# Side-chain swaps in a minibinder for the bS18 acetyltransferase

The target is [ribosomal protein bS18]-alanine N-acetyltransferase from Gammaproteobacteria: MSKTITIQPLLASHISQLDELYPPAQSPTLDFLSRVLNKPTGRSWCIVESEQVIGVAWFSVVGTEAEIIDIRVSANHRRRGYGHRLLHDSVSVLSSHGIQTVFLEVRCTNTAAISLYEKLGFAAIARREDYYEASAGLEDALVMRRQS

The starting design is a 77-residue helical minibinder: MEPSRVDAEEAYYEFRGVLFSLQNGRVLSALSEEEKKLLKGAAKRFLKYGIVEVVKRNYEYYKEAIELYKKLLKALQ

Computed backbone of the complex, before any changes:
């Protein structure tokens, strides 16, 4: 029996399913992300398996530019291509609505995510030194941009 | 008054959006007066609220963010 996987706009009714994805000690907080959802500039999508939200992508849009605020997939569903599918479909919708540029920041050591973003047309444009906490100290961020 | 965590996060991402736009080649001198007003507001909210989030992350970025903020306000005079 196949499981149904869909990507759809995130609705306020989905927020109650996100507590496990967004533990209170971590950033960005779900309270902040709920503000993002509620703004006219907010654009968010979720990936759903059999009515369960298993991943979310949050964007903010101003003019023809968007930024990824956060993208996250449930730990139990990672490494199955869902992050790629979610980001691909979300960016495709943004592009169809006139968004020309998408930005993100990613840990410089997250080579799997960087490779994923590169396959989706993102390219590095800047590096922010000592931007992220890591187990062995501080870690740089890579700023990436996709133009369409 | 200390900003709430959520207010600090909001100010931080607002300023980050300004940084992305500038890195995409926006020319500050070509901005309309309304765009300049919006950027000044975002920079002021970053200084008031968002810098707390940068300091909590212990990044050298807060020093560069202060310098960028000063340059932005000077350029928008």
């Amino acid at each position: 029996m196949s499981k149904t996987i869909t990507i759809q706009p995130l609705l306020a009714s989905h927020i109650s399913q996100l507590d496990e994805l967004y533990p209170p000690a971590q950033s960005p907080t779900l309270d902040f992300l709920s503000r993002v959802l509620n703004k006219p500039t907010g654009r968010s999508w979720c990936i759903v398996e059999s009515e369960q939200v298993i991943g979310v992508a949050w964007f903010s849009v101003v003019g023809t530019e968007a930024e990824i605020i956060d993208i996250r997939v449930s730990a139990n569903h990672r490494r199955r291509g869902y992050g790629h599918r979610l980001l691909h479909d979300s960016v495709s919708v943004l592009s169809s609505h006139g968004i020309q540029t998408v930005f993100l920041e990613v840990r410089c050591t997250n080579t799997a995510a960087i490779s994923l973003y590169e396959k989706l047309g993102f390219a590095a444009i800047a590096r922010r030194e000592d931007y992220y906490e890591a187990s062995a100290g501080l870690e740089d961020a890579l700023v990436m941009r996709r133009q369409s | 008054m200390e900003p709430s965590r959520v207010d600090a996060e909001e100010a931080y991402y607002e300023f980050r959006g300004v940084l992305f736009s500038l890195q995409n080649g926006r020319v500050l001198s070509a901005l309309s007066e309304e765009e300049k007003k919006l950027l000044k507001g975002a920079a002021k909210r970053f200084l008031k609220y968002g810098i707390v989030e940068v300091v909590k992350r212990n990044y050298e970025y807060y020093k560069e963010a202060i310098e960028l903020y000063k340059k932005l306000l000077k350029a928008l005079q």

The binder's first helix begins against target T29, F32, R35 and K39. It then crosses a sheet bearing acidic E65, E67 and E105 alongside hydrophobic I69, F103 and V143. The binder's fourth helix meets target R128 and Y131.

All structures and binding outcomes here come from computation, not measurement. Each mutant is compared with the working design, the best so far. Swaps always refer to binder residues.

## L19->T, E60->D and Y61->F

Together, these swaps are predicted to destabilize the complex. Beforehand, L19 in helix 1 grazes target R128, while in helix 4, Y61 rests against target R128 and Y131 and E60 has no steady partner. The mutant has no reliable pose, so the cause is unresolved.

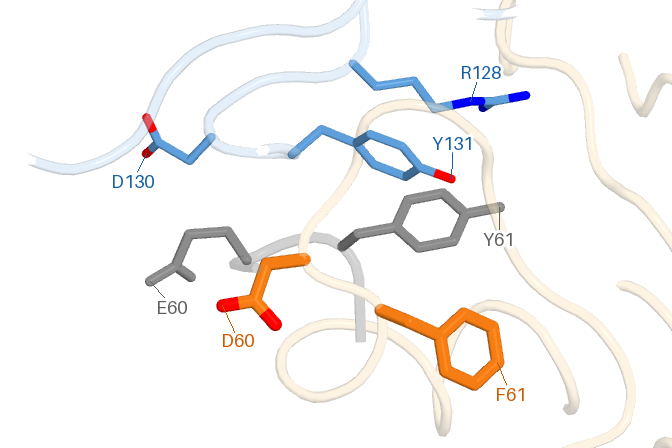
Y61->F and E60->D overlaid on the earlier pose near target R128, D130 and Y131, with old side chains gray, new ones orange and target residues blue. Dashes in these pictures mark polar contacts in a single prediction; the description keeps to bonds found in a majority of the models.

## G17->F

This helix 1 swap is predicted to stabilize the complex. Glycine offers only a backbone hydrogen bond to target E67, whereas phenylalanine lies across target S60, V61, V62, E65, A66 and E67. The ring probably covers surface that glycine leaves bare. Binder Y13 also gains packing against target P28. F17 enters the working design.

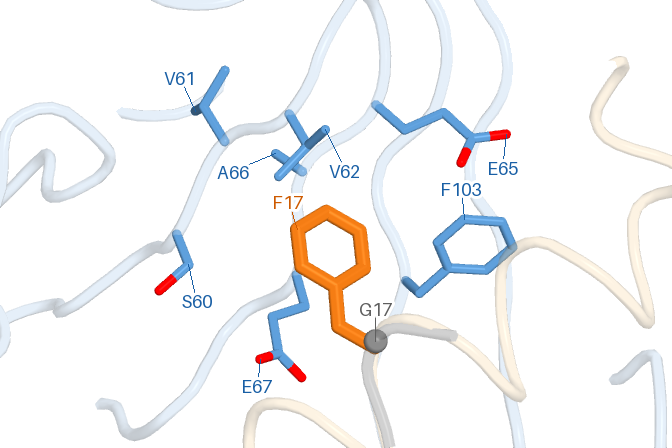
G17->F beside target S60 to V62, E65 to E67 and F103.

## F17->R and Q23->A

The pair is predicted to destabilize the complex. R17 hydrogen-bonds to target S60 and forms a salt bridge with E67, but loses the ring's packing against V61, E65 and A66. Farther along helix 1, A23 trades a hydrogen bond to target R128 for contact with I125. The new polar bonds apparently fail to repay the combined losses.

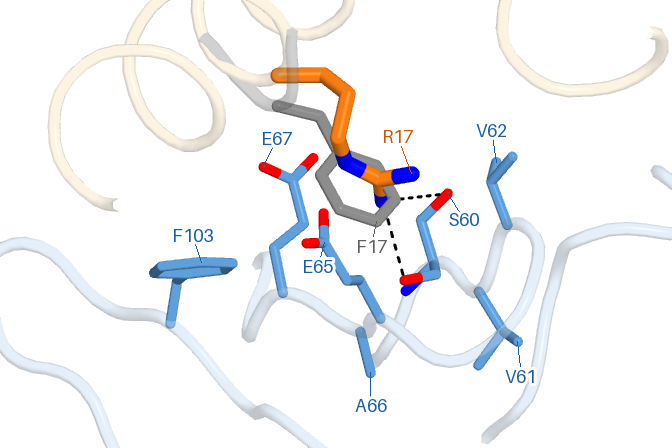
F17->R among target S60, V62, E65 and E67.

## F17->D and R26->F

A large destabilization is predicted, with no dependable pose. Aspartate would put a negative charge near target E67 in place of the ring, and the loop swap removes R26's salt bridge to target E65. Both plausibly suit this acidic patch poorly.

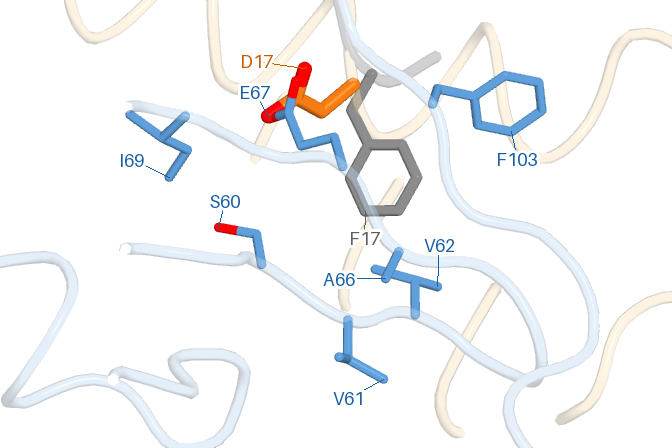
F17->D overlaid on the earlier pose, near target S60, V62 and E67.

## S21->V and Y61->F

Predicted stability is essentially unchanged. In helix 1, V21 replaces a hydrogen bond to target E65 with packing on the same residue. F61 keeps tyrosine's contacts with target R128 and Y131, suggesting that the hydroxyl is dispensable here. Neither swap is kept.

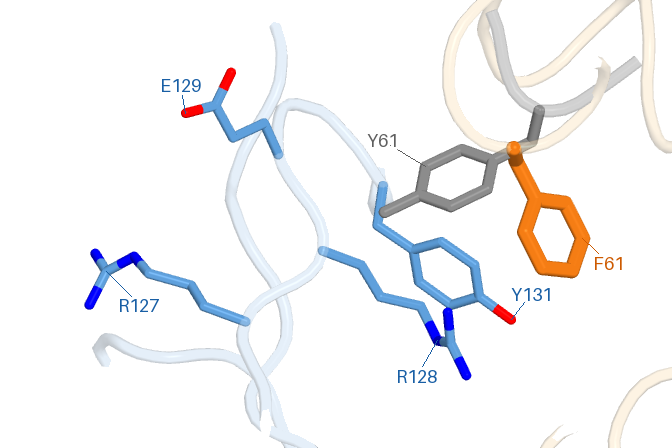
Y61->F beside target R127, R128, E129 and Y131.

## F20->R

Arginine here is predicted to destabilize the complex. F20, in helix 1, packs against target E67, F103, E105 and V143. R20 keeps much of that packing and forms salt bridges with both glutamates, but it also approaches positive target R128. Repulsion and the cost of partly burying a charge may outweigh the bridges.

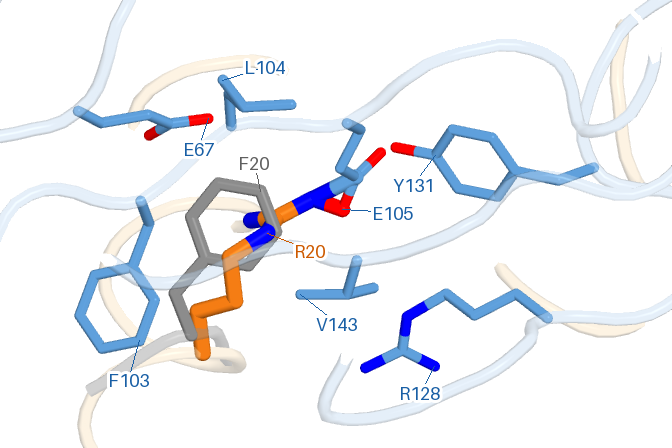
F20->R among target E67, F103, E105, R128 and V143.

## E53->D

Shortening this helix 3 side chain leaves predicted stability about level. Neither acid has a lasting contact with the target, and the working design keeps E53.

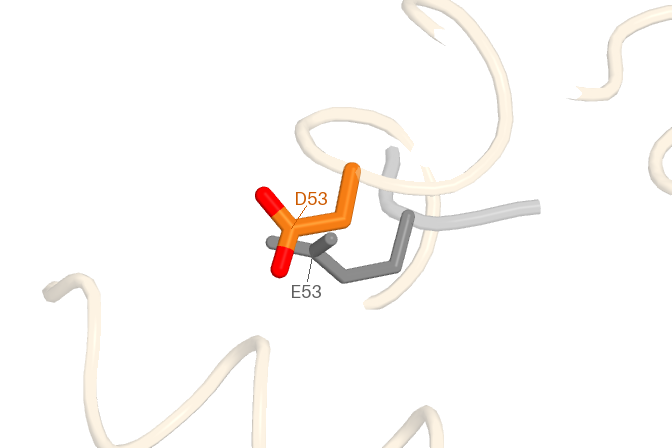
E53->D, with no target residue close enough to draw.

## E9->D and N24->I

These helix 1 swaps are predicted to destabilize the complex severely. E9 hydrogen-bonds to the side chain and backbone of target T29, which the shorter aspartate may struggle to reach. N24 packs on target F103 and hydrogen-bonds to R145, a bond isoleucine's side chain cannot make. No trustworthy pose emerges to separate the effects.

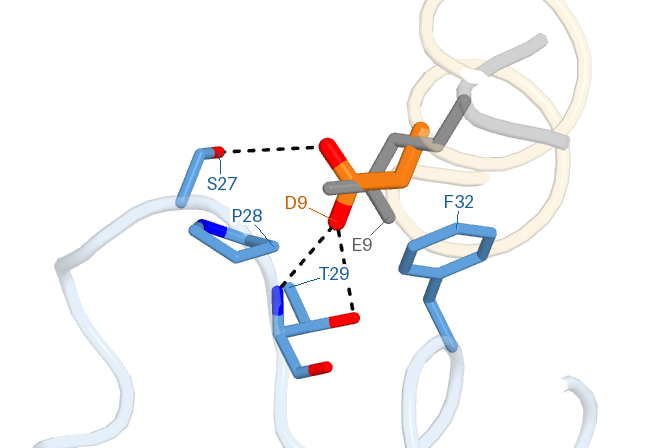
E9->D near target S27, P28, T29 and F32.

## V6->I and F17->L

The mutant is predicted to destabilize the complex, and its pose is uncertain. V6, early in helix 1, sits against target D31, F32 and R35, where isoleucine adds bulk. Leucine keeps position 17 hydrophobic but lacks the ring's flat face. Either change in shape could be responsible.

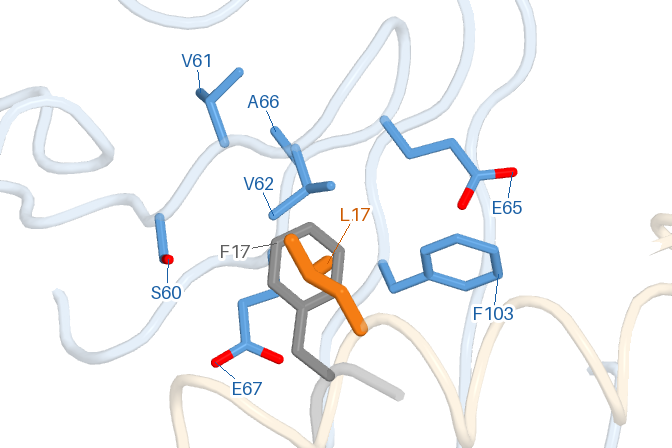
F17->L beside target S60 to V62, E65 to E67 and F103.

## E10->H and E35->Q

Predicted stability falls sharply. E10, in helix 1, packs on target F32 and forms salt bridges with R35 and K39, while binder E35, in helix 2, touches target V62 and G63. Both swaps remove a negative charge. Losing E10's bridges is a plausible cause, but there is no reliable pose to check.

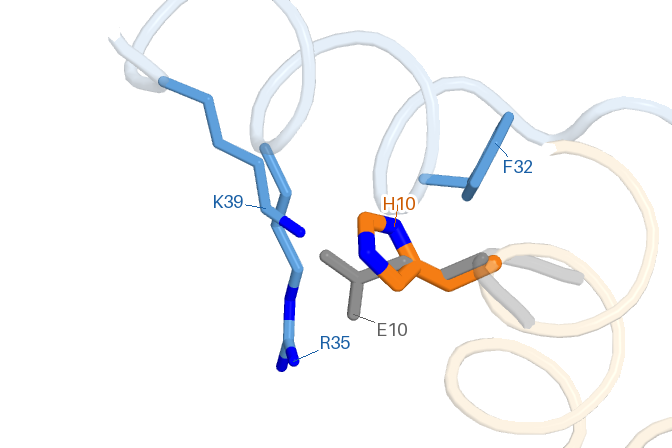
E10->H near target F32, R35 and K39.

## K40->L and I51->T

These swaps are predicted to stabilize the complex. Neither position 40, in helix 2, nor position 51, in a loop, steadily touches the target before or after. Elsewhere, binder F17 gains target F103, Y61 hydrogen-bonds to target E105, and E64 pairs with target R128, while salt bridges to target K39 and E65 from E14 and R26 disappear. The effect seems indirect, and both swaps carry forward.

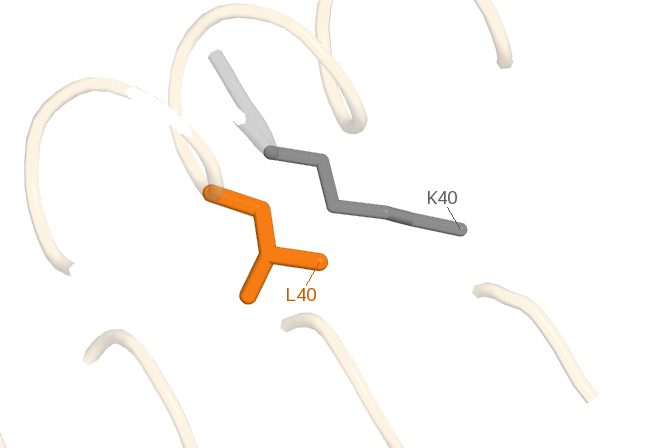
K40->L, with the old binder overlaid on the new pose and no target residue close enough to draw.

## R16->D, L19->F and R57->K

The prediction is a strong destabilization, with no credible pose. R16, in helix 1, forms salt bridges with target E67 and E105 and hydrogen-bonds to the I68 backbone. L19 and helix 3's R57 only brush the target. Reversing a charge between glutamates is the likeliest cause, though it is not tested alone.

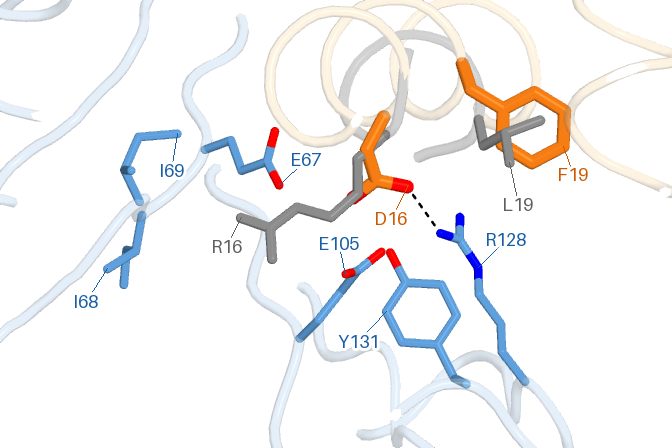
R16->D and L19->F near target E67, I68, E105 and R128.

## E10->S, Y13->H and L19->Y

This helix 1 trio is predicted to destabilize the complex greatly, and no pose is secure. Serine cannot reproduce E10's salt bridges to target R35 and K39. Histidine is smaller and more polar than Y13, which nestles against target P28, F32 and I69. Tyrosine adds bulk near target R128. Any of these could contribute.

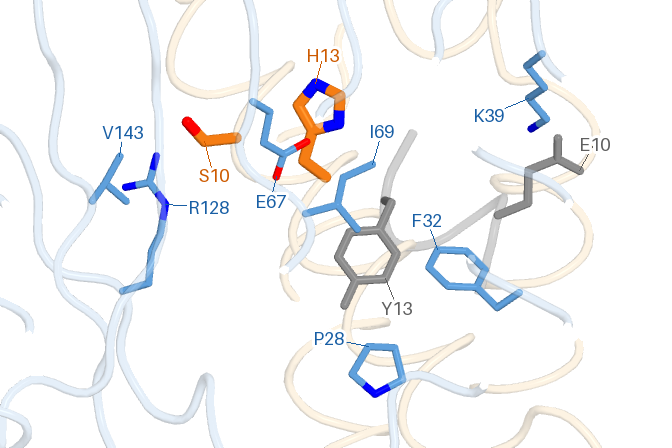
Y13->H and E10->S near target P28, F32, K39 and I69.

## V6->A and Y61->I

The combination is predicted to stabilize the complex. A6 still contacts target D31, F32 and R35. I61 keeps target Y131 but gives up the bonds to E105 and R128. Meanwhile, binder R5 gains a hydrogen bond to the target P24 backbone, and E9 gains target S27 and P28. The smaller alanine may let helix 1 settle closer, although neither swap is isolated. Both join the working design.

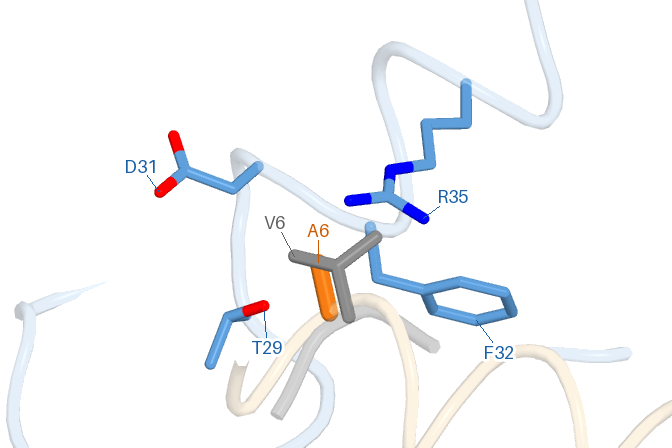
V6->A beside target T29, D31, F32 and R35.

## Y12->F, L19->A and I61->Y

These swaps are predicted to stabilize the complex. In helix 1, F12 loses tyrosine's hydrogen bonds to target E105 and Y131, and A19 still just brushes R128. The restored Y61 packs against and hydrogen-bonds to target E105 and R128. It may take over from Y12 as a partner for E105, but the credit cannot be divided. All three are kept.

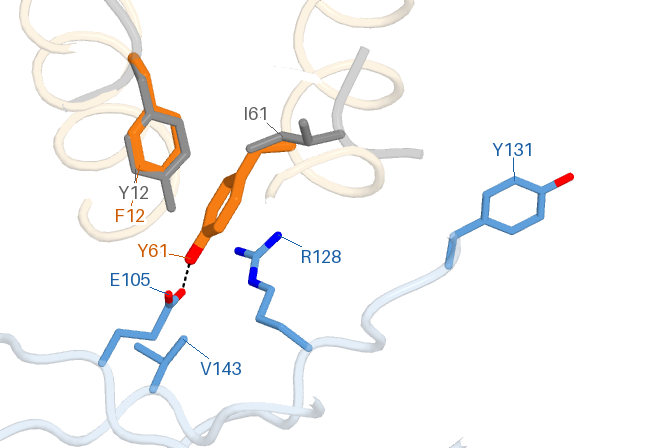
I61->Y and Y12->F near target E105, R128 and Y131.

## F20->Y and A75->E

Destabilization is predicted for this pair. Y20 retains packing against target E67, F103 and V143 and adds a hydrogen bond to E105. Position 75, in helix 4, has no steady target contact in either form. Binder Q23 and K56 lose target A126 and Y132, respectively, but the contacts do not clearly explain the result.

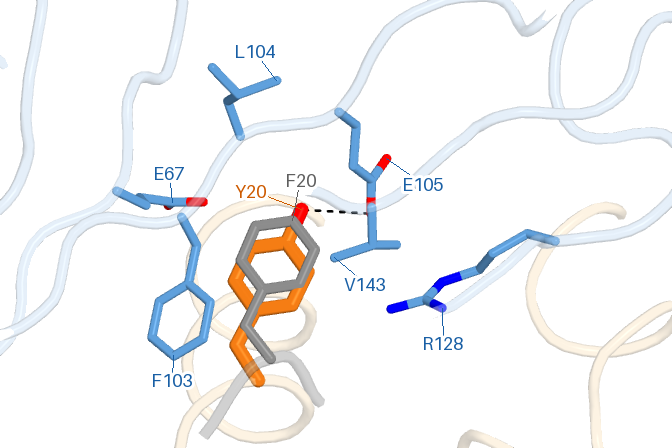
F20->Y among target E67, F103, E105 and V143.

## G25->K

This single swap is predicted to destabilize the complex substantially. Neither residue holds a contact with the target, yet the pose shifts and binder F17 and N24 both lose target F103. Glycine probably permits a loop conformation just after helix 1 that lysine disfavors.

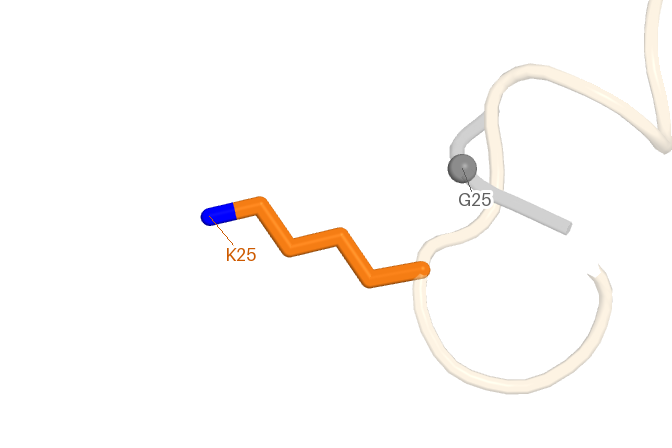
G25->K, with no target residue close enough to draw.

## The final design

The best design overall is the mutant made by Y12->F, L19->A and I61->Y: MEPSRADAEEAFYEFRFVAFSLQNGRVLSALSEEEKKLLLGAAKRFLKYGTVEVVKRNYEYYKEAIELYKKLLKALQ

Relative to the start, it carries V6->A, Y12->F, G17->F, L19->A, K40->L and I51->T. Its interface is modelled confidently, and its complex is predicted to be far more stable.

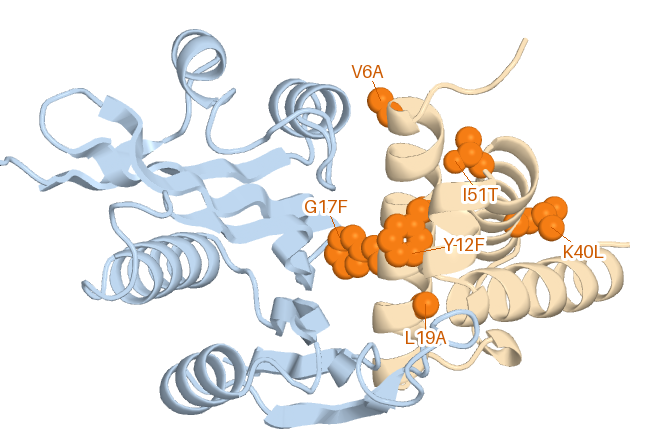
The final complex, with the target pale blue, the binder pale orange and side chains that differ from the start as orange spheres.

## What this target wants

The predictions favor an interface carried by helix 1, with phenylalanine at 17 covering the target strands around V62 and E67, and at 20 meeting F103 and V143. Single swaps support both choices.

Combined swaps give less direct support for the rest. The predictions favor keeping binder E9 at target T29, E10 at R35 and K39, Y13 against P28, F32 and I69, R16 between E67 and E105, and N24 at R145. Small side chains suit positions 6 and 19. Position 61 is more tolerant, with tyrosine reaching target E105 and R128 in the best design.

The predictions argue against replacing the rings at 17 and 20 with charges, placing acids by the target's glutamates, or removing E10's charge. They also favor keeping G25, a reminder that a residue can matter without touching the target.